# Editing a nanobody against the polyketide-8 synthase acyl carrier protein

The target is the bacterial polyketide-8 synthase acyl carrier protein: MKLNELIIETFVLSSDISVKDEQGPGDLPGWDSLGHLTLMNAIERVYSVSVDMEEMIAIETVLDIRALLTEKGISDF

The starting nanobody, numbered sequentially along its chain, is: QVQLQESGGGLVQAGGSLRLSCAASGTSLSVRTVGWYRQAPGKERELVAGIKYNDRTEYADSVKGRFTISRDNAKNTVYLQMNSLKPEDTAVYYCAVYRVLRLSWGLDADYWGQGTQVTVSS

Folding the sequences together gives this model.
Amino acid sequence: MKLNELIIETFVLSSDISVKDEQGPGDLPGWDSLGHLTLMNAIERVYSVSVDMEEMIAIETVLDIRALLTEKGISDF
Amino acid sequence: QVQLQESGGGLVQAGGSLRLSCAASGTSLSVRTVGWYRQAPGKERELVAGIKYNDRTEYADSVKGRFTISRDNAKNTVYLQMNSLKPEDTAVYYCAVYRVLRLSWGLDADYWGQGTQVTVSS
Repeated sequence: MKLNELIIETFVLSSDISVKDEQGPGDLPGWDSLGHLTLMNAIERVYSVSVDMEEMIAIETVLDIRALLTEKGISDF
Repeated sequence: QVQLQESGGGLVQAGGSLRLSCAASGTSLSVRTVGWYRQAPGKERELVAGIKYNDRTEYADSVKGRFTISRDNAKNTVYLQMNSLKPEDTAVYYCAVYRVLRLSWGLDADYWGQGTQVTVSS
């Protein structure tokens, strides 16, 4: 599953929304503190990875999520 | 198995320049946070410069304007260009590799190199 599709699904956004790499918490509807935790749980489920507290706190942008997935060995996101 | 190899150290006159290299195998530095540290005899190991996956950099106040950290992802290597060297820069220099999204610096890096000696004579 594409990361942008997962973000759109998680926050129940219009499929016309263009998610951009520089966006982060506060930049999309529903991406507040609870939404961020929900997205992290969805990422763990969909990509079968573990995201610890330091990693969750350190994420400021979608680009950070892509870098994290790459470091965790995910090649298709 | 991750290995880090520092090179480029040596003896140099005050005011001179050196370029240190940290070449990695077993991990990709393109998705790592990397720091250069130094340790002088009898002193604590201290951060000199750091670089994140997105090329954001940090420097110790004592080296700002003289040292530059950079990364070449194609060579899987991080560099420390050291200009205007002073005797107080004399130390063993170490590279340290952290997870991609490391919040802070510290001596608990995932991997350390063996160190390379830099000696600056007056």

All structures and binding outcomes here are computed predictions, untested by experiment.

## CDR3 and CDR2 at the target's Leu63–Glu71 helix

The first mutant carries Val100Thr in the nanobody's CDR3, and the predicted effect is strongly negative. Valine rests against the target's Ala67, Leu68 and Glu71, and its backbone hydrogen-bonds to Glu71. Threonine adds a hydrogen bond to Glu71 but loses Leu68, while the binder's Tyr53 loses touch with the target's Leu63. Nonpolar contact seems to matter more here than the added bond.

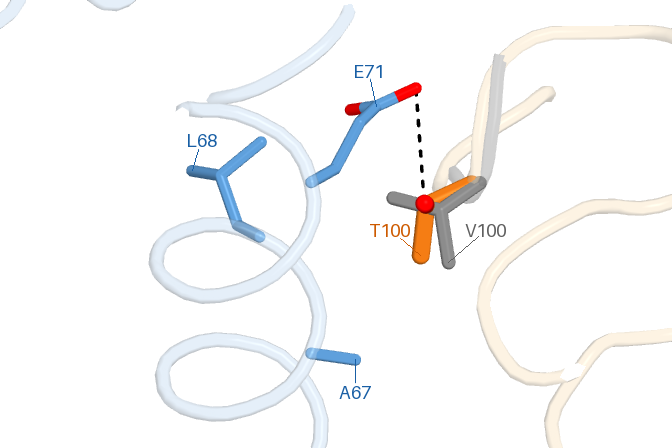
Val100Thr beside Ala67, Leu68 and Glu71, with the old side chain in gray, the new one in orange and target residues in blue. Only one of the repeated predictions is pictured each time, with dashes for its possible hydrogen bonds; the text follows the consensus of the predictions, so the two can differ.

Val100Leu is predicted to destabilize the complex severely. Leucine keeps valine's nonpolar character, yet the nanobody can no longer be placed reliably. The space beside the target's Ala67 and Leu68 may suit only a compact side chain.

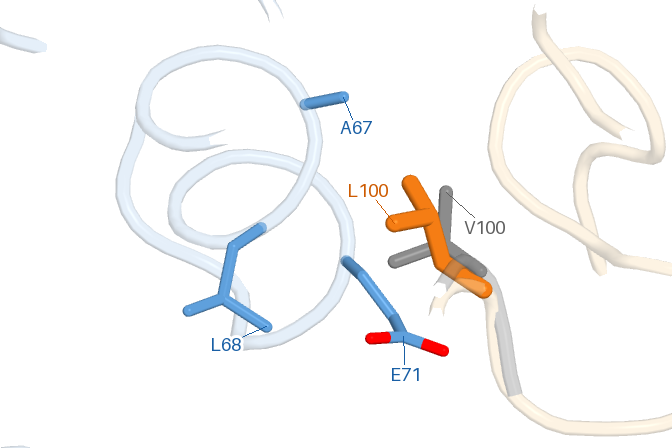
Val100Leu with the target's Ala67, Leu68 and Glu71.

In CDR2, Tyr53Phe is predicted to be very harmful. Tyrosine lies against the target's Leu63, Asp64 and Ala67 and hydrogen-bonds to both the side chain and backbone of Asp64. Phenylalanine lacks only the hydroxyl but leaves the binding arrangement uncertain, suggesting that this group helps anchor the loop.

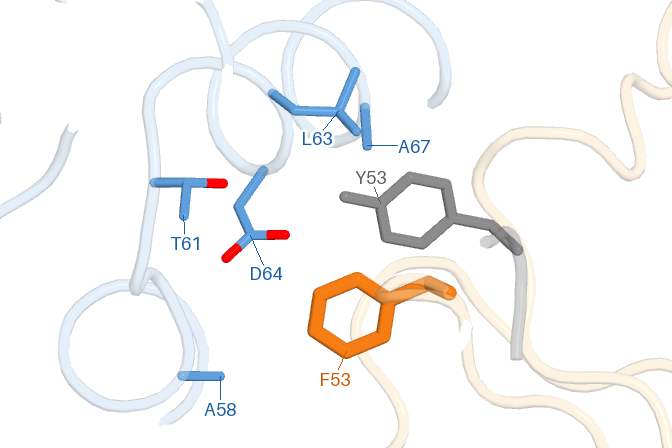
Tyr53Phe near the target's Leu63, Asp64 and Ala67.

With Tyr53Ser, the predicted effect is sharply negative, and no dependable complex emerges. Serine has a hydroxyl, but probably cannot reach the target's Asp64 or cover Leu63 and Ala67 as the ring does.

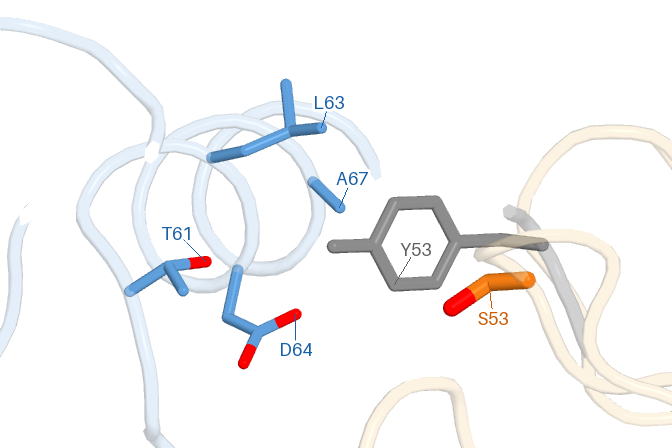
Tyr53Ser laid onto the earlier design's pose, near the target's Leu63, Asp64 and Ala67.

## CDR3 across the target's surface

Leu103Met is predicted to stabilize the complex, and this mutant becomes the working design. Leucine touches the target's Glu54, Ile57 and Ala58 and makes a backbone hydrogen bond to Glu54. Methionine keeps only Ile57 and Ala58, and the binder's Arg102 also loses its salt bridge to Glu54. The flexible methionine may fit this nonpolar patch more comfortably, though the contacts alone do not explain the gain.

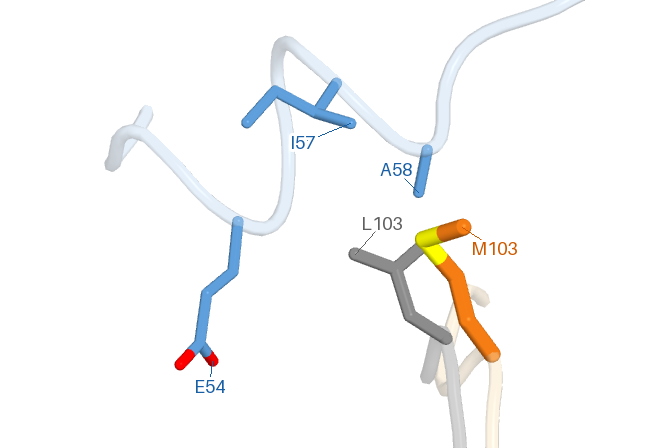
Leu103Met with the target's Glu54, Ile57 and Ala58.

Val100Tyr, made on this new background, is predicted to be highly harmful. Valine's snug contacts with the target's Ala67, Leu68 and Glu71 give way to an unresolved binding mode. As with leucine, excess bulk is a plausible cause.

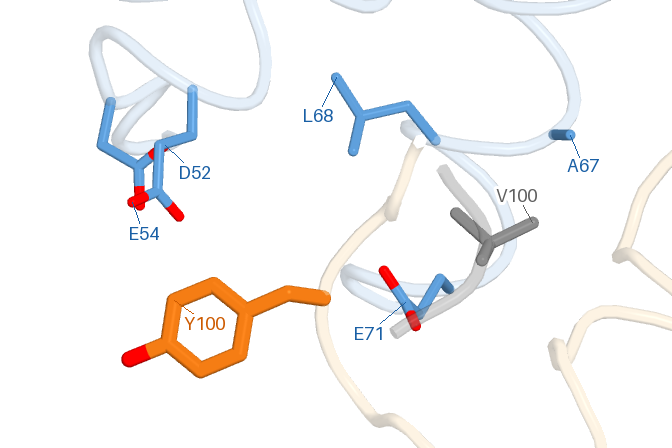
Val100Tyr laid onto the earlier design's pose, with target residues including Ala67, Leu68 and Glu71.

For Met103Gly, the prediction is a large destabilization. Methionine covers the target's Ile57 and Ala58, whereas glycine has no side chain and makes no lasting contact. Losing that nonpolar cover, perhaps along with some loop stiffness, would account for the cost.

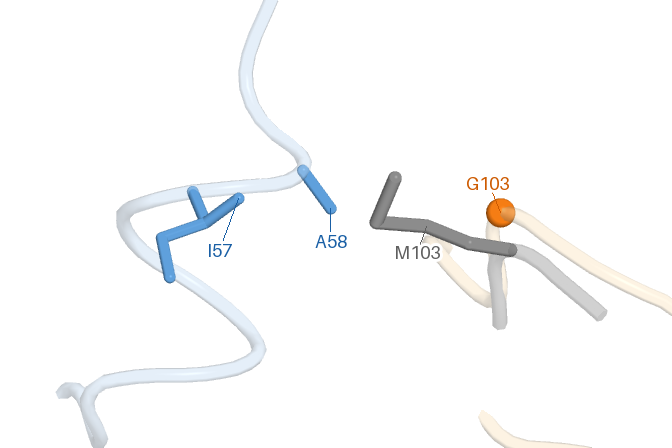
Met103Gly beside the target's Ile57 and Ala58.

Arg99Tyr has a strongly negative predicted effect. This CDR3 arginine forms salt bridges with the target's Asp52, Glu54 and Glu55 and also leans on Glu55. Tyrosine offers the acidic cluster no positive charge, which likely explains why the model finds no convincing placement.

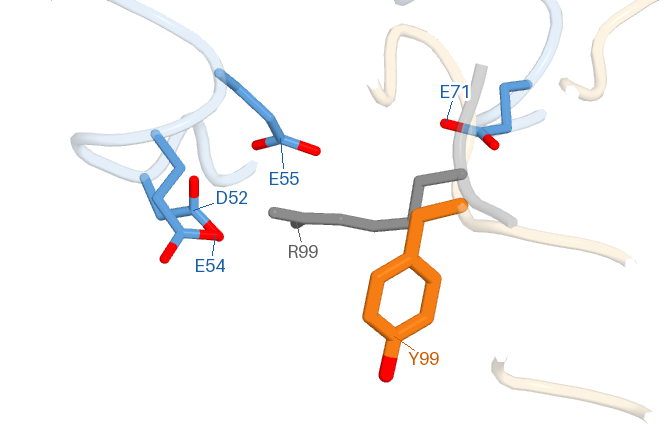
Arg99Tyr laid onto the earlier design's pose, with target residues including Asp52, Glu54 and Glu55.

## CDR1 and the middle of CDR3

In CDR1, Arg32Lys is predicted to be helpful, and it joins Met103 in the working design. Arginine forms a salt bridge with the target's Glu71. Lysine preserves that bridge and also settles against the glutamate, so its slimmer side chain may allow a closer fit with the same charge.

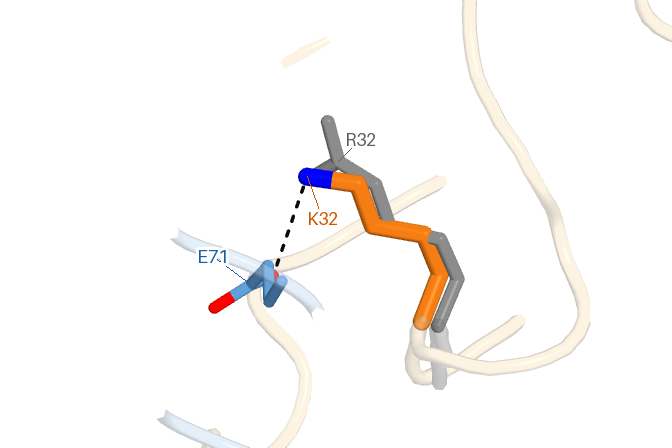
Arg32Lys with the target's Glu71.

The next mutant, Leu101Arg in CDR3, is predicted to destabilize the complex greatly. Leucine sits against the target's Asp64 and Leu68, while arginine leaves the nanobody's position in doubt. Although the surrounding surface is acidic, this spot probably needs a nonpolar partner for Leu68.

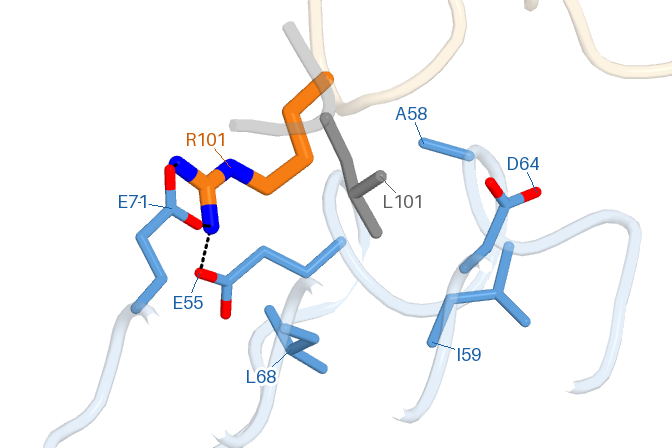
Leu101Arg among target residues including Ile59, Asp64 and Leu68.

Met103Gly, now tried alongside Lys32, is predicted to do substantial harm. Contact with the target's Ile57 and Ala58 disappears again. This time the binder's Tyr53 also loses its packing against the target's Asp64 and its hydrogen bond to that residue's backbone, suggesting that a change in CDR3 can unsettle CDR2.

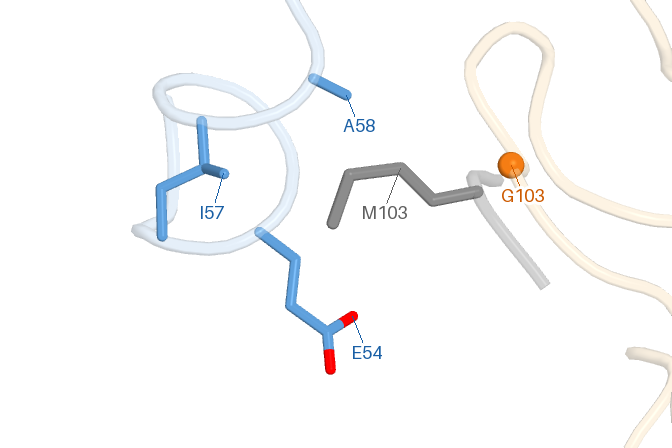
Met103Gly near the target's Glu54, Ile57 and Ala58.

## The CDR2 loop

For Tyr53Trp, the predicted effect is heavily negative. Tryptophan is aromatic and can donate a hydrogen bond, but the model cannot dock this mutant with any certainty. Its larger ring and differently placed donor probably cannot reproduce tyrosine's fit around the target's Asp64.

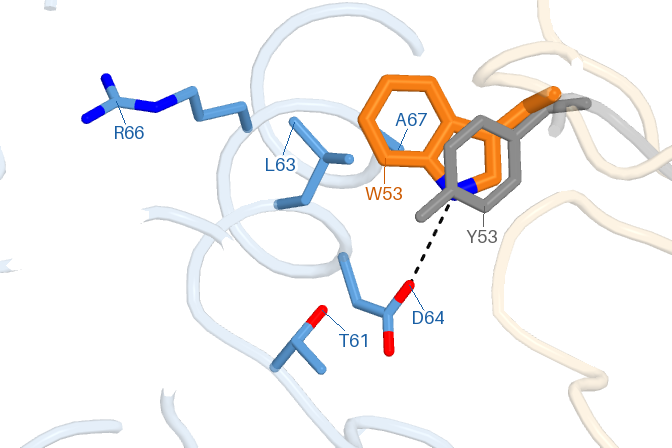
Tyr53Trp with target residues including Leu63, Asp64, Arg66 and Ala67.

Arg56Tyr is predicted to be very harmful. The binder's Arg56 forms a salt bridge with the target's Glu60 in the starting design, but has no persistent partner in the working design. Direct contacts therefore do not explain why tyrosine makes the whole arrangement unreliable. Removing a positive charge near an acidic surface is one possibility.

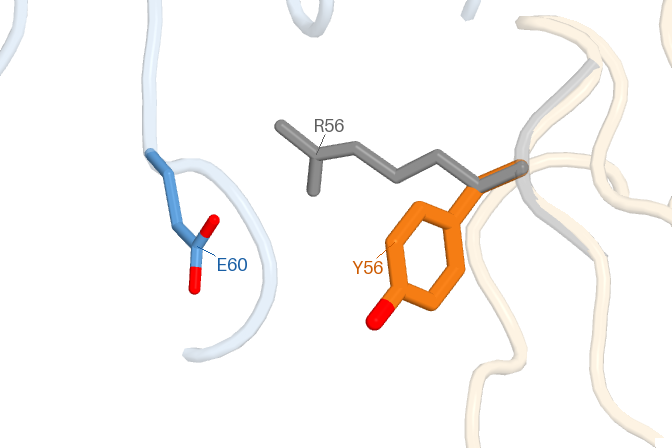
Arg56Tyr laid onto the earlier design's pose, near the target's Glu60.

Tyr53His is predicted to destabilize the complex by a wide margin. Histidine retains a hydrogen bond to the target's Asp64 and contact with Ala67. It loses the packing against Leu63 and Asp64 and the bond to the Asp64 backbone. Taken together, the substitutions here suggest that the site needs tyrosine's ring, reach and hydroxyl at once.

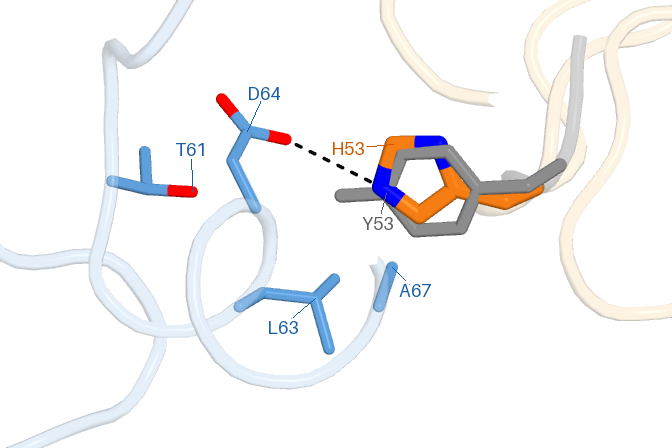
Tyr53His with the target's Thr61, Leu63, Asp64 and Ala67.

## Along the CDR3 loop

Trp105Phe has a strongly negative predicted effect. The binder's Trp105 makes no consistent contact with the target, yet phenylalanine leaves the complex poorly defined. The contacts offer no explanation, although the larger ring might support the shape of CDR3.

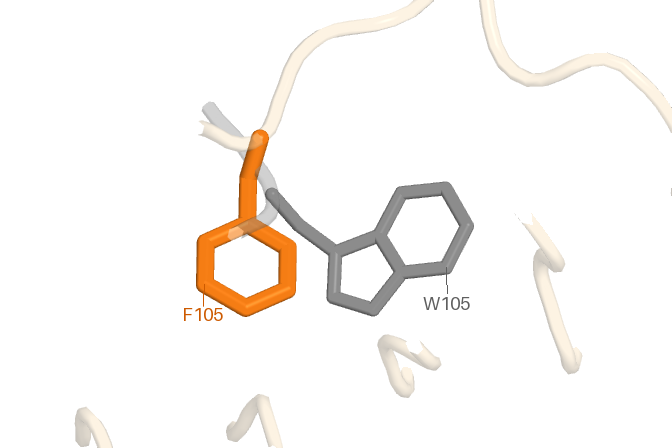
Trp105Phe, with no target residue close enough to be drawn.

Val100Thr, this time combined with Lys32 and Met103, is predicted to be seriously harmful. Valine still meets the target's Ala67, Leu68 and Glu71, but threonine now yields no trustworthy arrangement. Because the two side chains are similar in size, polarity is the likely problem.

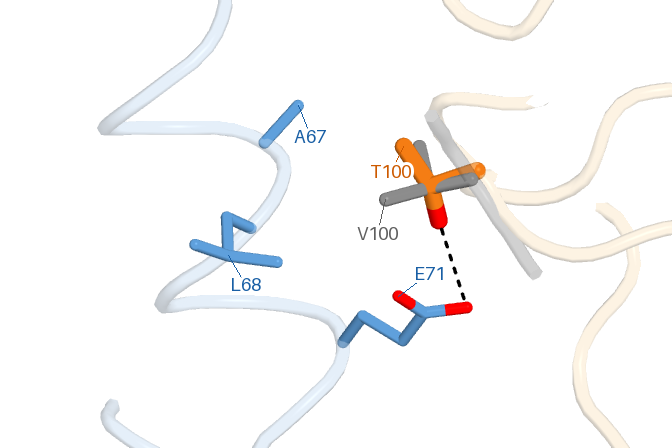
Val100Thr beside the target's Ala67, Leu68 and Glu71.

Arg99Tyr, now made with Lys32 present, is predicted to destabilize the complex profoundly. Without arginine's salt bridges to the target's Asp52, Glu54 and Glu55, the placement is again uncertain. The closer fit in CDR1 apparently cannot compensate.

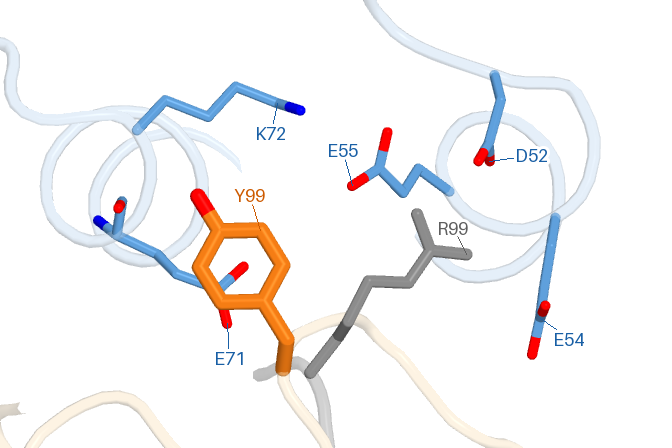
Arg99Tyr laid onto the earlier design's pose, near the target's Asp52, Glu54, Glu55, Glu71 and Lys72.

With Arg99Gln, the predicted effect is large and negative. Glutamine is flexible and polar but cannot form salt bridges with the target's acidic cluster, and no clear binding mode results. Since tyrosine fares similarly, the positive charge is probably what this site needs.

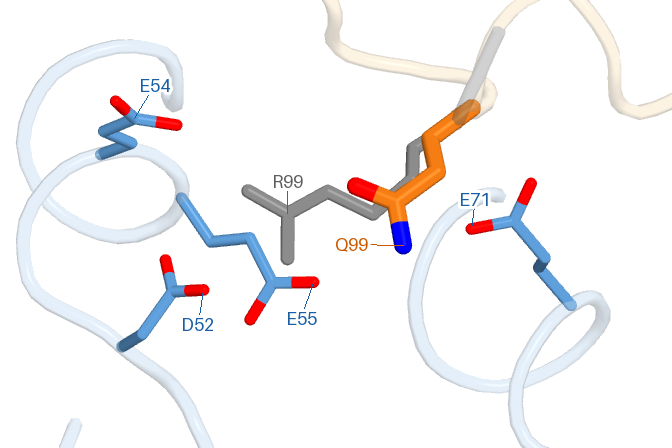
Arg99Gln with the target's Asp52, Glu54, Glu55 and Glu71.

## What the target wants from a binder

The best design overall carries Leu103Met and Arg32Lys. It has a confidently modelled interface and is predicted to bind better than the starting nanobody: QVQLQESGGGLVQAGGSLRLSCAASGTSLSVKTVGWYRQAPGKERELVAGIKYNDRTEYADSVKGRFTISRDNAKNTVYLQMNSLKPEDTAVYYCAVYRVLRMSWGLDADYWGQGTQVTVSS

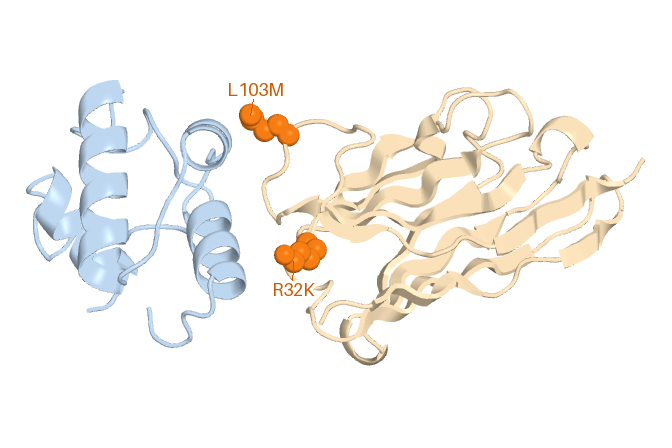
The whole final complex, with the target in pale blue, the binder in pale orange and the side chains that differ from the start as orange spheres.

The predictions favor nonpolar contacts flanked by positive charges. On the binder, Arg99 meets the target's Asp52, Glu54 and Glu55, while position 32 meets Glu71, where lysine does better than arginine. The binder's Val31 adds contact with the target's Thr70 and Glu71, though it is not varied here.

Between these charges, the predictions favor a compact valine at binder position 100 against the target's Ala67 and Leu68, and leucine at 101 against Asp64 and Leu68. Methionine is preferred at 103, over the target's Ile57 and Ala58. Binder position 53 calls for tyrosine, which both covers the helix and hydrogen-bonds to the target's Asp64.

They disfavor neutral residues at binder position 99, extra bulk or polarity at 100, arginine at 101, glycine at 103 and every tested replacement of Tyr53. They also favor keeping the binder's Arg56 and Trp105, where edits carry large predicted costs even though neither residue has a lasting contact with the target in the final design.